# Nanobody design against an ArsR-family regulator

The target is an ArsR-family transcriptional regulator from Exiguobacterium: MEERLASLFQALADPNRLRMIELLRKQEWTVVMMANQLGISQPQASKHLRILYDAGLVTVTIDANRRRYALKSQALEPLDAWRTYMARETERLDRLETFLAESQREENGS

The starting nanobody, numbered sequentially along its chain: QVQLQESGGGLVQAGGSLRLSCAASGRISRIDENGWYRQAPGKERELVATIDMDGHAFYADSVRGRFTIARDNAKNTVYLQMNSLNPEDTAVYYCNAEIQAEGSKDFYEYWGQGTQVTVSS

Modelled complex:
């Protein structure tokens, strides 16, 4: 789980790849289309898309001998799960802090 | 005019090995991403392995550890070494490349015609 999540964060740690994910939410993209939209070279776009593919964030389909990239279904689920887990840990710590504060008042009153 | 030609396909027993080659010909300035895709009967063409001009390789999960992609930039040729083959690897294998022709500033996507690999049990 930690290795999977770290791989996802590493794949997303680039402004172009973050922008690509935003664009891929809306439609499928070829390398040429992506390069033009982002104002980067085709080799740069191809390299970024390959990194996203290797990380399991995008799929590629071949239609009429053209490679088209799309956001993979459920691609960001591990990140959402991690965010939810972190929020629950914060709630547990808040309840502990409340309990300790109440316990300290009771001890002082005794 | 730029063309890709696959070779090295054939019939092989399960557990065996094959080496595919794909030679790019024509007036070529640079080749960026090079790769192998495959299409089994009744299925969509799927990615098998890719390698970029810096030598970074990627493999589909189904072939990782069994297949190795390599490129020879001096010969404009990409290879796929396929080991521990099983019947599920039976497919037509297609070479793909992003190629910048001489005189062009852009890269275009090229495909070969495919080579049959058949793995018998």
């Amino acid at each position: 789980m930690e290795e999977r999540l770290a791989s996802l964060f590493q794949a997303l740690a680039d402004p172009n790849r973050l922008r690509m994910i935003e664009l891929l939410r809306k439609q499928e993209w070829t390398v040429v289309m992506m390069a033009n939209q982002l104002g980067i070279s085709q080799p740069q776009a191809s390299k970024h898309l390959r990194i996203l593919y290797d990380a399991g964030l995008v799929t590629v389909t071949i239609d009429a001998n053209r490679r088209r990239y799309a956001l993979k279904s459920q691609a960001l689920e591990p990140l959402d799960a991690w965010r939810t887990y972190m929020a629950r840990e914060t709630e547990r710590l808040d309840r502990l802090e409340t309990f300790l504060a109440e316990s300290q008042r009771e001890e002082n009153g005794s | 005019q730029v063309q890709l030609q696959e070779s090295g396909g054939g019939l092989v027993q399960a557990g065996g090995s094959l080496r595919l080659s794909c030679a790019a010909s024509g007036r070529i300035s640079r080749i960026d991403e090079n790769g192998w895709y495959r299409q089994a009967p009744g299925k969509e063409r799927e990615l098998v392995a890719t390698i970029d001009m810096d030598g970074h390789a990627f493999y589909a999960d189904s072939v990782r550890g069994r297949f190795t992609i390599a490129r020879d930039n001096a010969k404009n040729t990409v290879y796929l070494q396929m080991n521990s083959l099983n019947p599920e690897d039976t497919a037509v294998y297609y070479c793909n490349a992003e190629i910048q022709a001489e005189g062009s500033k852009d890269f275009y996507e090229y495909w070969g015609q495919g080579t049959q690999v058949t793995v018998s049990s």

All structures and binding changes here come from a computer model assessing predicted interfaces, not from measurement.

## Around the target's arginines

Problem. The binder's Ile51, in CDR2, only grazes the target's Arg50. Does Ile51Glu sacrifice binding strength?

Solution. No, predicted strength is preserved, and the starting design remains the incumbent. Glu51 makes no lasting target contact, so its charge apparently goes unused.

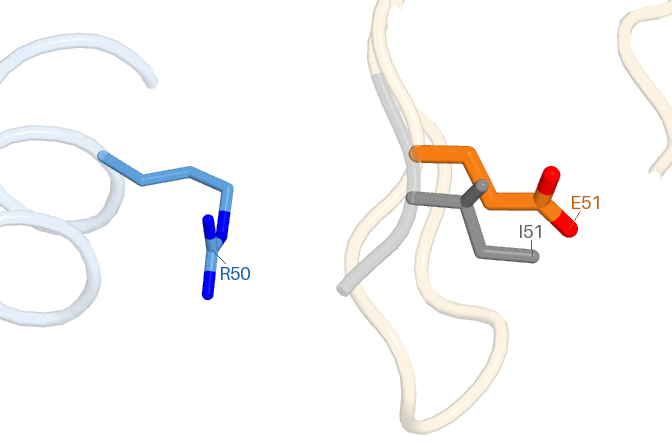
Ile51Glu near the target's Arg50, with the old side chain gray, the new one orange and target residues blue. Only one of the repeated predictions is pictured each time, with dashes for its possible hydrogen bonds; a bond that most other predictions lack is treated as absent in the text.

Problem. Phe58, in CDR2, rests against the target's Tyr53 and Asp54, while Glu109, in CDR3, packs and forms a salt bridge with its Arg67. After Phe58Tyr and Glu109Asn, how well does this nanobody bind?

Solution. Less well, the model predicts, so both swaps are dropped. The candidate cannot be placed reliably on the target. Losing the charge opposite Arg67 is a plausible cause, but Tyr58 may also contribute.

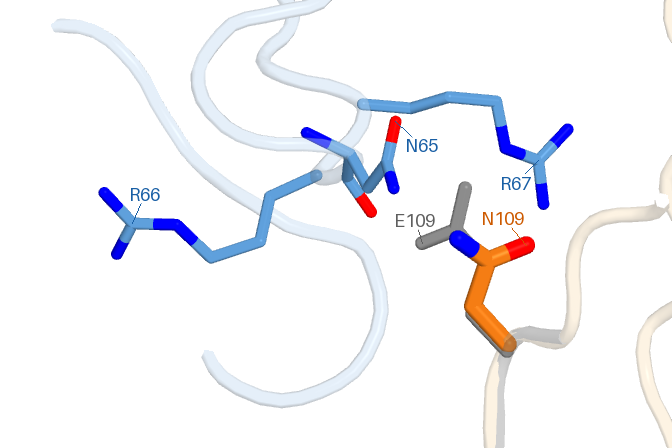
Glu109Asn, laid onto the earlier design's pose, beside the target's Asn65, Arg66 and Arg67.

Problem. Asn96, in CDR3, hardly reaches the target's Arg67. Will Asn96Tyr let the binder engage more strongly?

Solution. No, predicted binding is about as strong, and the incumbent stays. Tyr96 packs against Arg67 and hydrogen-bonds to it. However, the binder's Tyr37 loses its own bond to that arginine and Leu47 leaves the target's Val60, so gains and losses may cancel.

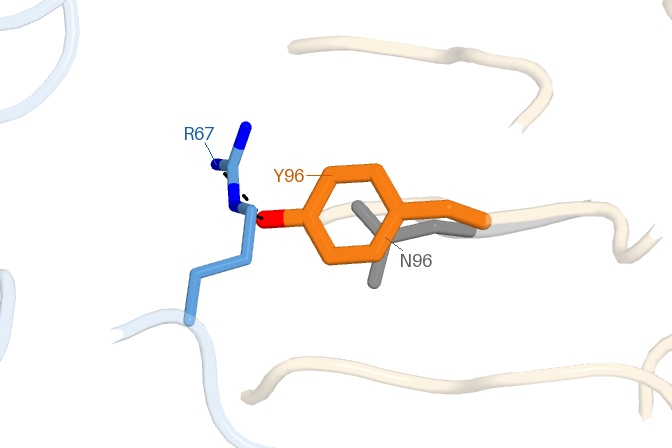
Asn96Tyr beside the target's Arg67.

Problem. Does Asn96Met, at the same lightly engaged position, bring about stronger binding than the incumbent's?

Solution. Yes, stronger binding is predicted, and Met96 is carried forward. It packs against the target's Arg67, with the same losses at the binder's Tyr37 and Leu47. Those losses therefore cannot explain the difference from tyrosine. Flexible methionine may simply fit better along the arginine's hydrocarbon stem.

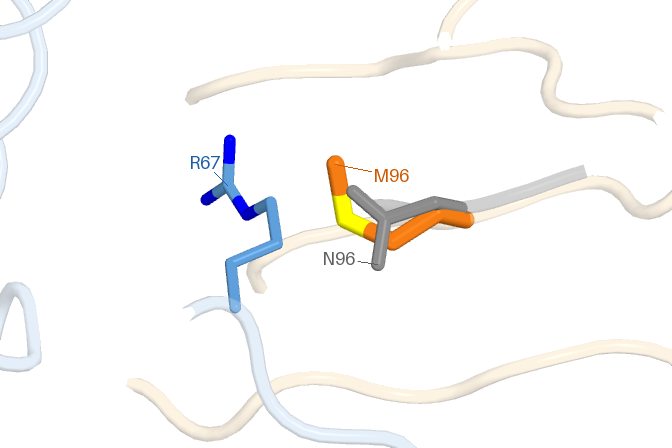
Asn96Met beside the target's Arg67.

## The helical face

Problem. The binder's Phe58 lies against the target's Tyr53 and Asp54. Is the effect of Phe58Met on affinity positive, negative or null?

Solution. Positive in the model, making this candidate the incumbent. Met58 keeps those contacts and also reaches the target's Arg50. Elsewhere, the binder's Glu33 packs against Arg50, and Tyr37 regains its hydrogen bond to Arg67. An aliphatic side chain may follow this helix surface better than a flat ring.

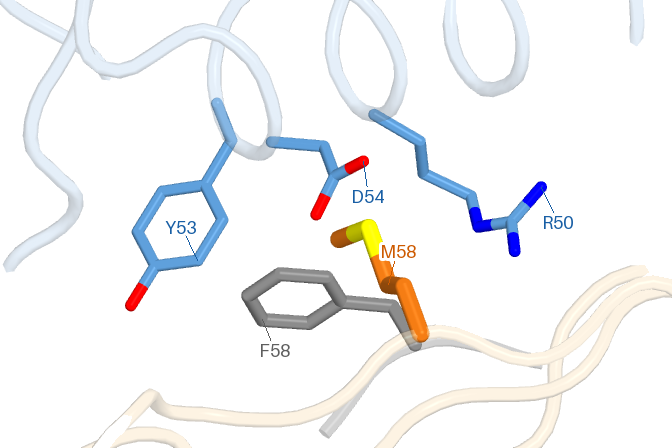
Phe58Met with the target's Arg50, Tyr53 and Asp54.

Problem. Asp32, in CDR1, sits against the target's Pro43. How would you characterise the impact of Asp32Asn on the bound state?

Solution. The modelled bound state is stabilised, and Asn32 is kept. It still touches Pro43, while the binder loses hydrogen bonds from Glu33 to Ser46 and Tyr37 to Arg67, plus Trp111's packing on Arg67. These contacts do not explain the gain. Perhaps a neutral amide costs less to strip of water beside a nonpolar proline than a carboxylate does.

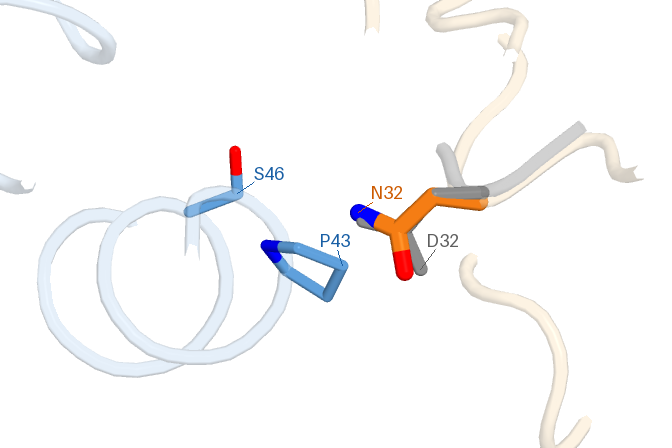
Asp32Asn near the target's Pro43 and Ser46.

Problem. In CDR2, Ala57 brushes the target's Arg50, and Tyr59 has no consistent target contact. Do Ala57Ser and Tyr59Ile together sacrifice binding strength?

Solution. Yes, predicted strength is sacrificed, and neither is kept. Neither new residue holds a target contact, and the binder's Thr50 and the backbone of His56 each lose a hydrogen bond to the target's Arg50. The pair may disturb the loop's shape, though neither swap can be singled out.

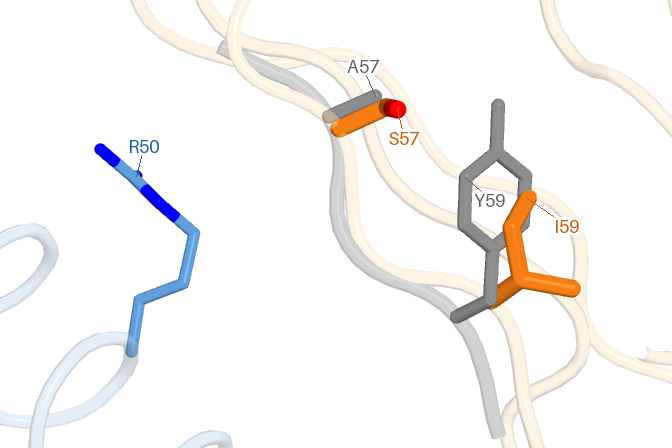
Ala57Ser and Tyr59Ile near the target's Arg50.

Problem. Asp106, in CDR3, skims the target's Gln42. After Asp106Thr, how well does the nanobody bind?

Solution. About as well as before, by prediction, so Asp106 stays. Threonine is just as marginal a neighbour of Gln42, suggesting that the charge here contributes little.

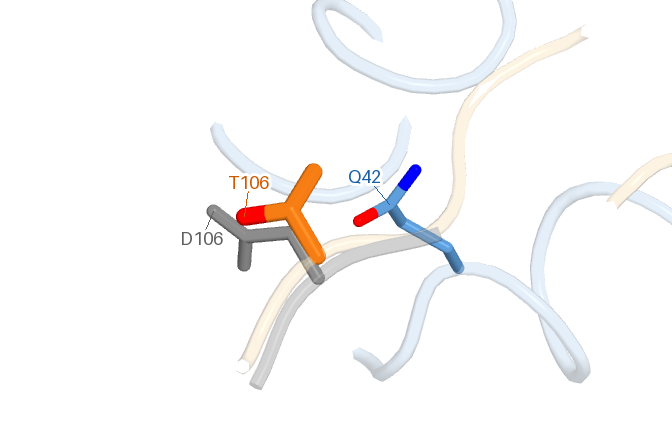
Asp106Thr near the target's Gln42.

Problem. The binder's Ala57 has only its faint contact with the target's Arg50. Will Ala57Glu let it engage the target more strongly?

Solution. No, it is expected to engage about as strongly, and the incumbent stands. Glu57 also just grazes Arg50. A nearby opposite charge does not guarantee a salt bridge, which also needs suitable geometry.

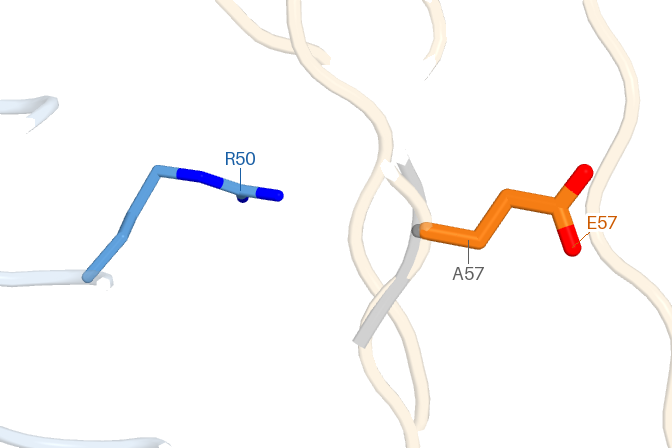
Ala57Glu near the target's Arg50.

## The strand carrying Arg67

Problem. The binder's Glu109 packs against the target's Arg67, forms a salt bridge with it and hydrogen-bonds to its backbone. Does Glu109Asp bring about stronger binding?

Solution. No, computed binding roughly matches the incumbent's, which stays in place. The shorter Asp109 gives up the packing and backbone bond but retains the salt bridge, suggesting that charge matters most here.

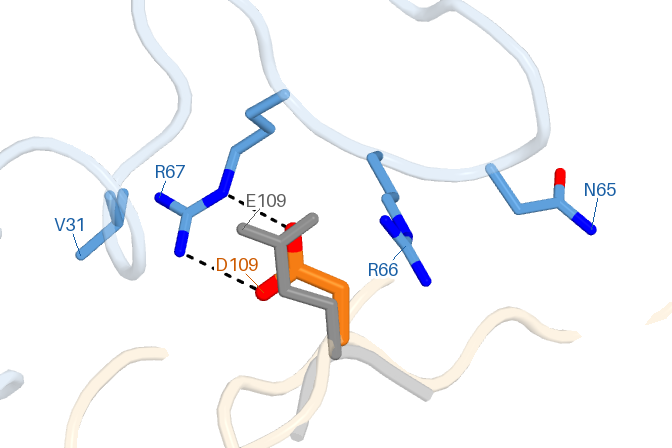
Glu109Asp among the target's Val31, Asn65, Arg66 and Arg67.

Problem. The binder's Asn32 rests on the target's Pro43, and Glu109 holds Arg67 as just described. What is the effect on affinity of combining Asn32Leu with Glu109Asp?

Solution. The predicted effect is positive, and both swaps are carried forward. Leu32 packs against Pro43, while Asp109 packs and pairs with Arg67. Since Glu109Asp alone changed little, leucine is the likelier source of the gain. Its nonpolar side chain should suit the proline ring, continuing the trend from charged to neutral to hydrophobic.

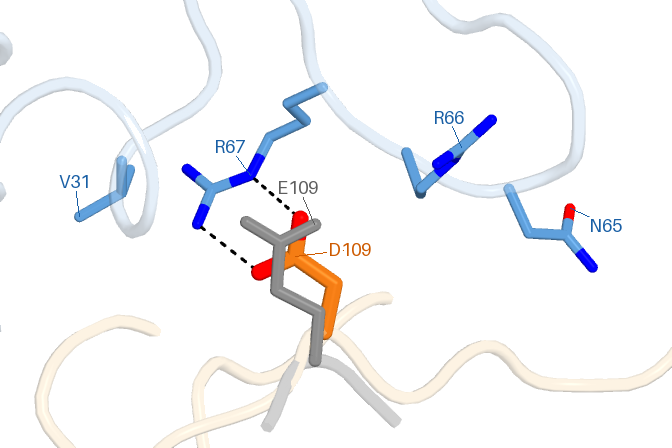
Glu109Asp, one of this candidate's swaps, with the target's Val31, Asn65, Arg66 and Arg67.

Problem. The binder's Met96 lies along the target's Arg67, and Asp106 skims Gln42. How do Met96Ser and Asp106Gly together affect the bound state?

Solution. It is predicted to be destabilised, so both are discarded. Little Ser96 has no lasting target contact, and Gly106 remains marginal. Lost packing on Arg67 fits the earlier benefit of methionine, although glycine could also loosen CDR3.

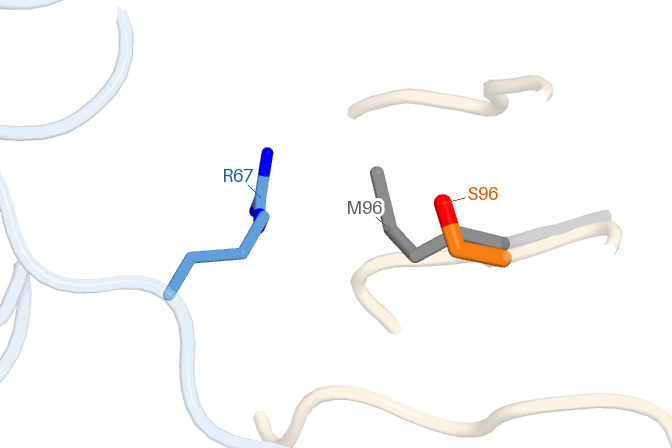
Met96Ser beside the target's Arg67.

Problem. The binder's Asp109 packs against the target's Arg67 and forms a salt bridge with it. Does Asp109Thr sacrifice binding strength?

Solution. Yes, in the model it does, and Asp109 is retained. Thr109 leaves Arg67 and merely brushes the target's Asn65. The binder's Tyr37 regains its bond to Arg67, but Met58 loses touch with the target's Asp54, and Glu98 loses its hydrogen bond to Ser46. With either acid tolerated at 109, the missing charge is the likely cause.

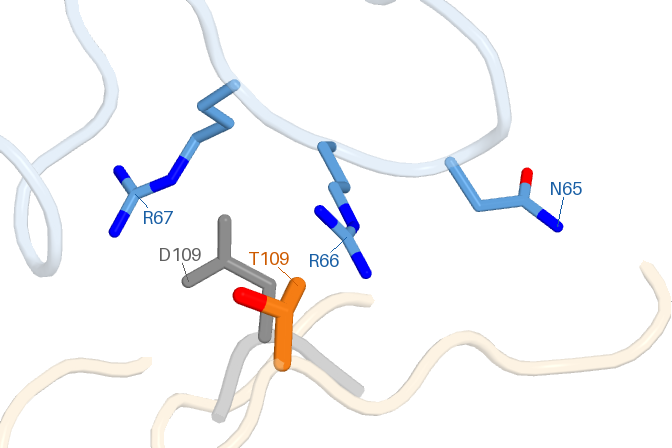
Asp109Thr near the target's Asn65, Arg66 and Arg67.

Problem. Glu98, in CDR3, hydrogen-bonds to the target's Ser46 and, like Asp109, forms a salt bridge with Arg67. After Glu98Gln and Asp109Asn, how well does the nanobody bind?

Solution. Far less well, according to the prediction, and the incumbent stays. No trustworthy bound arrangement emerges. The amides nearly preserve the acids' shapes but remove their charges, which suggests that charge pairing with Arg67 anchors the complex. Each swap's share is unknown.

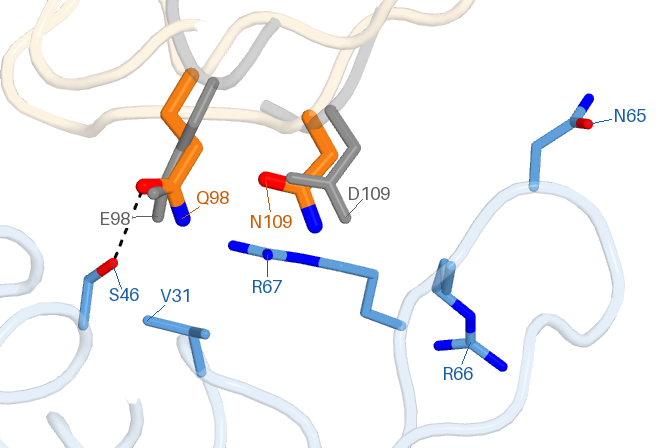
Glu98Gln and Asp109Asn with the target's Val31, Ser46, Asn65, Arg66 and Arg67.

## CDR2 against the helix

Problem. The binder's Met58 covers the target's Arg50, Tyr53 and Asp54. Will Met58Ile let it engage more strongly?

Solution. Yes, stronger engagement is predicted, and this candidate becomes the incumbent. Ile58 covers the same residues, and the binder's His56 gains a hydrogen bond to the target's Asp54. Compact, branched isoleucine may keep the aliphatic fit while giving up less freedom on binding than methionine.

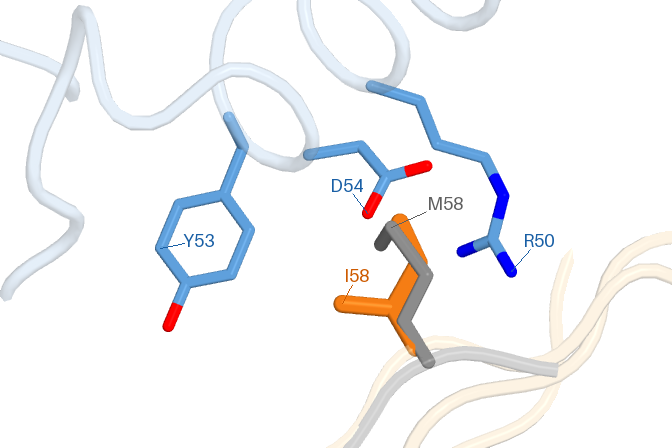
Met58Ile with the target's Arg50, Tyr53 and Asp54.

Problem. The binder's Thr50, in CDR2, hydrogen-bonds to the target's Arg50, including through backbone. Does Thr50Glu bring about stronger binding than the incumbent's?

Solution. No, predicted binding weakens, so Thr50 stays. Glu50 trades those bonds for a salt bridge with the target's Arg67, against which the binder's Tyr37 now packs. The binder's Arg30 leaves Pro43, and His56 loses its bond to the target's Asp54. Arg67 already has acidic partners, so another probably cannot repay these losses.

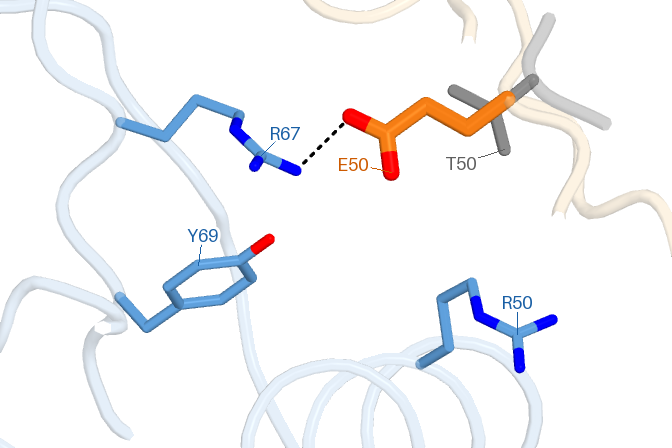
Thr50Glu with the target's Arg50, Arg67 and Tyr69.

## What the target wants

The best design carries Asp32Leu, Phe58Ile, Asn96Met and Glu109Asp. It has a confidently modelled interface and is predicted to bind far better than the start.

Its sequence: QVQLQESGGGLVQAGGSLRLSCAASGRISRILENGWYRQAPGKERELVATIDMDGHAIYADSVRGRFTIARDNAKNTVYLQMNSLNPEDTAVYYCMAEIQAEGSKDFYDYWGQGTQVTVSS

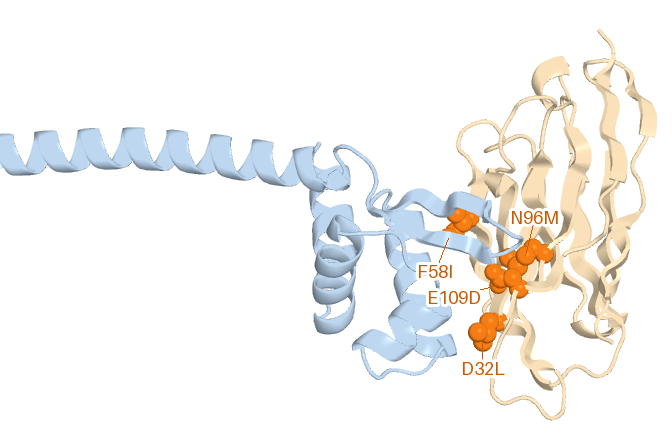
The final complex, with the target pale blue, the binder pale orange and side chains that differ from the start as orange spheres.

Around the target's Arg67, the predictions favor acids at binder positions 33, 98 and 109, with methionine at 96 for packing. Either aspartate or glutamate serves at 109.

On the helical face, they favor hydrophobic, aliphatic side chains: leucine at 32 against the target's Pro43, and isoleucine at 58 across Arg50, Tyr53 and Asp54. The target's Arg50 is also held by the binder's Glu33, Thr50, Asp52 and His56.

Other binder contacts persist but are untested by swaps. Phe107 meets the target's Gln42 and Pro43, framework Leu47 covers Tyr53 and Val60, and Tyr37, Arg45 and Trp111 gather around Ile62 and Asn65.

The predictions argue against neutralising the acids facing Arg67, replacing the binder's Thr50 with glutamate, or pairing serine at 57 with isoleucine at 59. Serine at 96 is also suspect. Adding acids at the marginal positions 51 and 57 brings no predicted benefit, so charge seems useful only where it finds a partner without displacing existing contacts.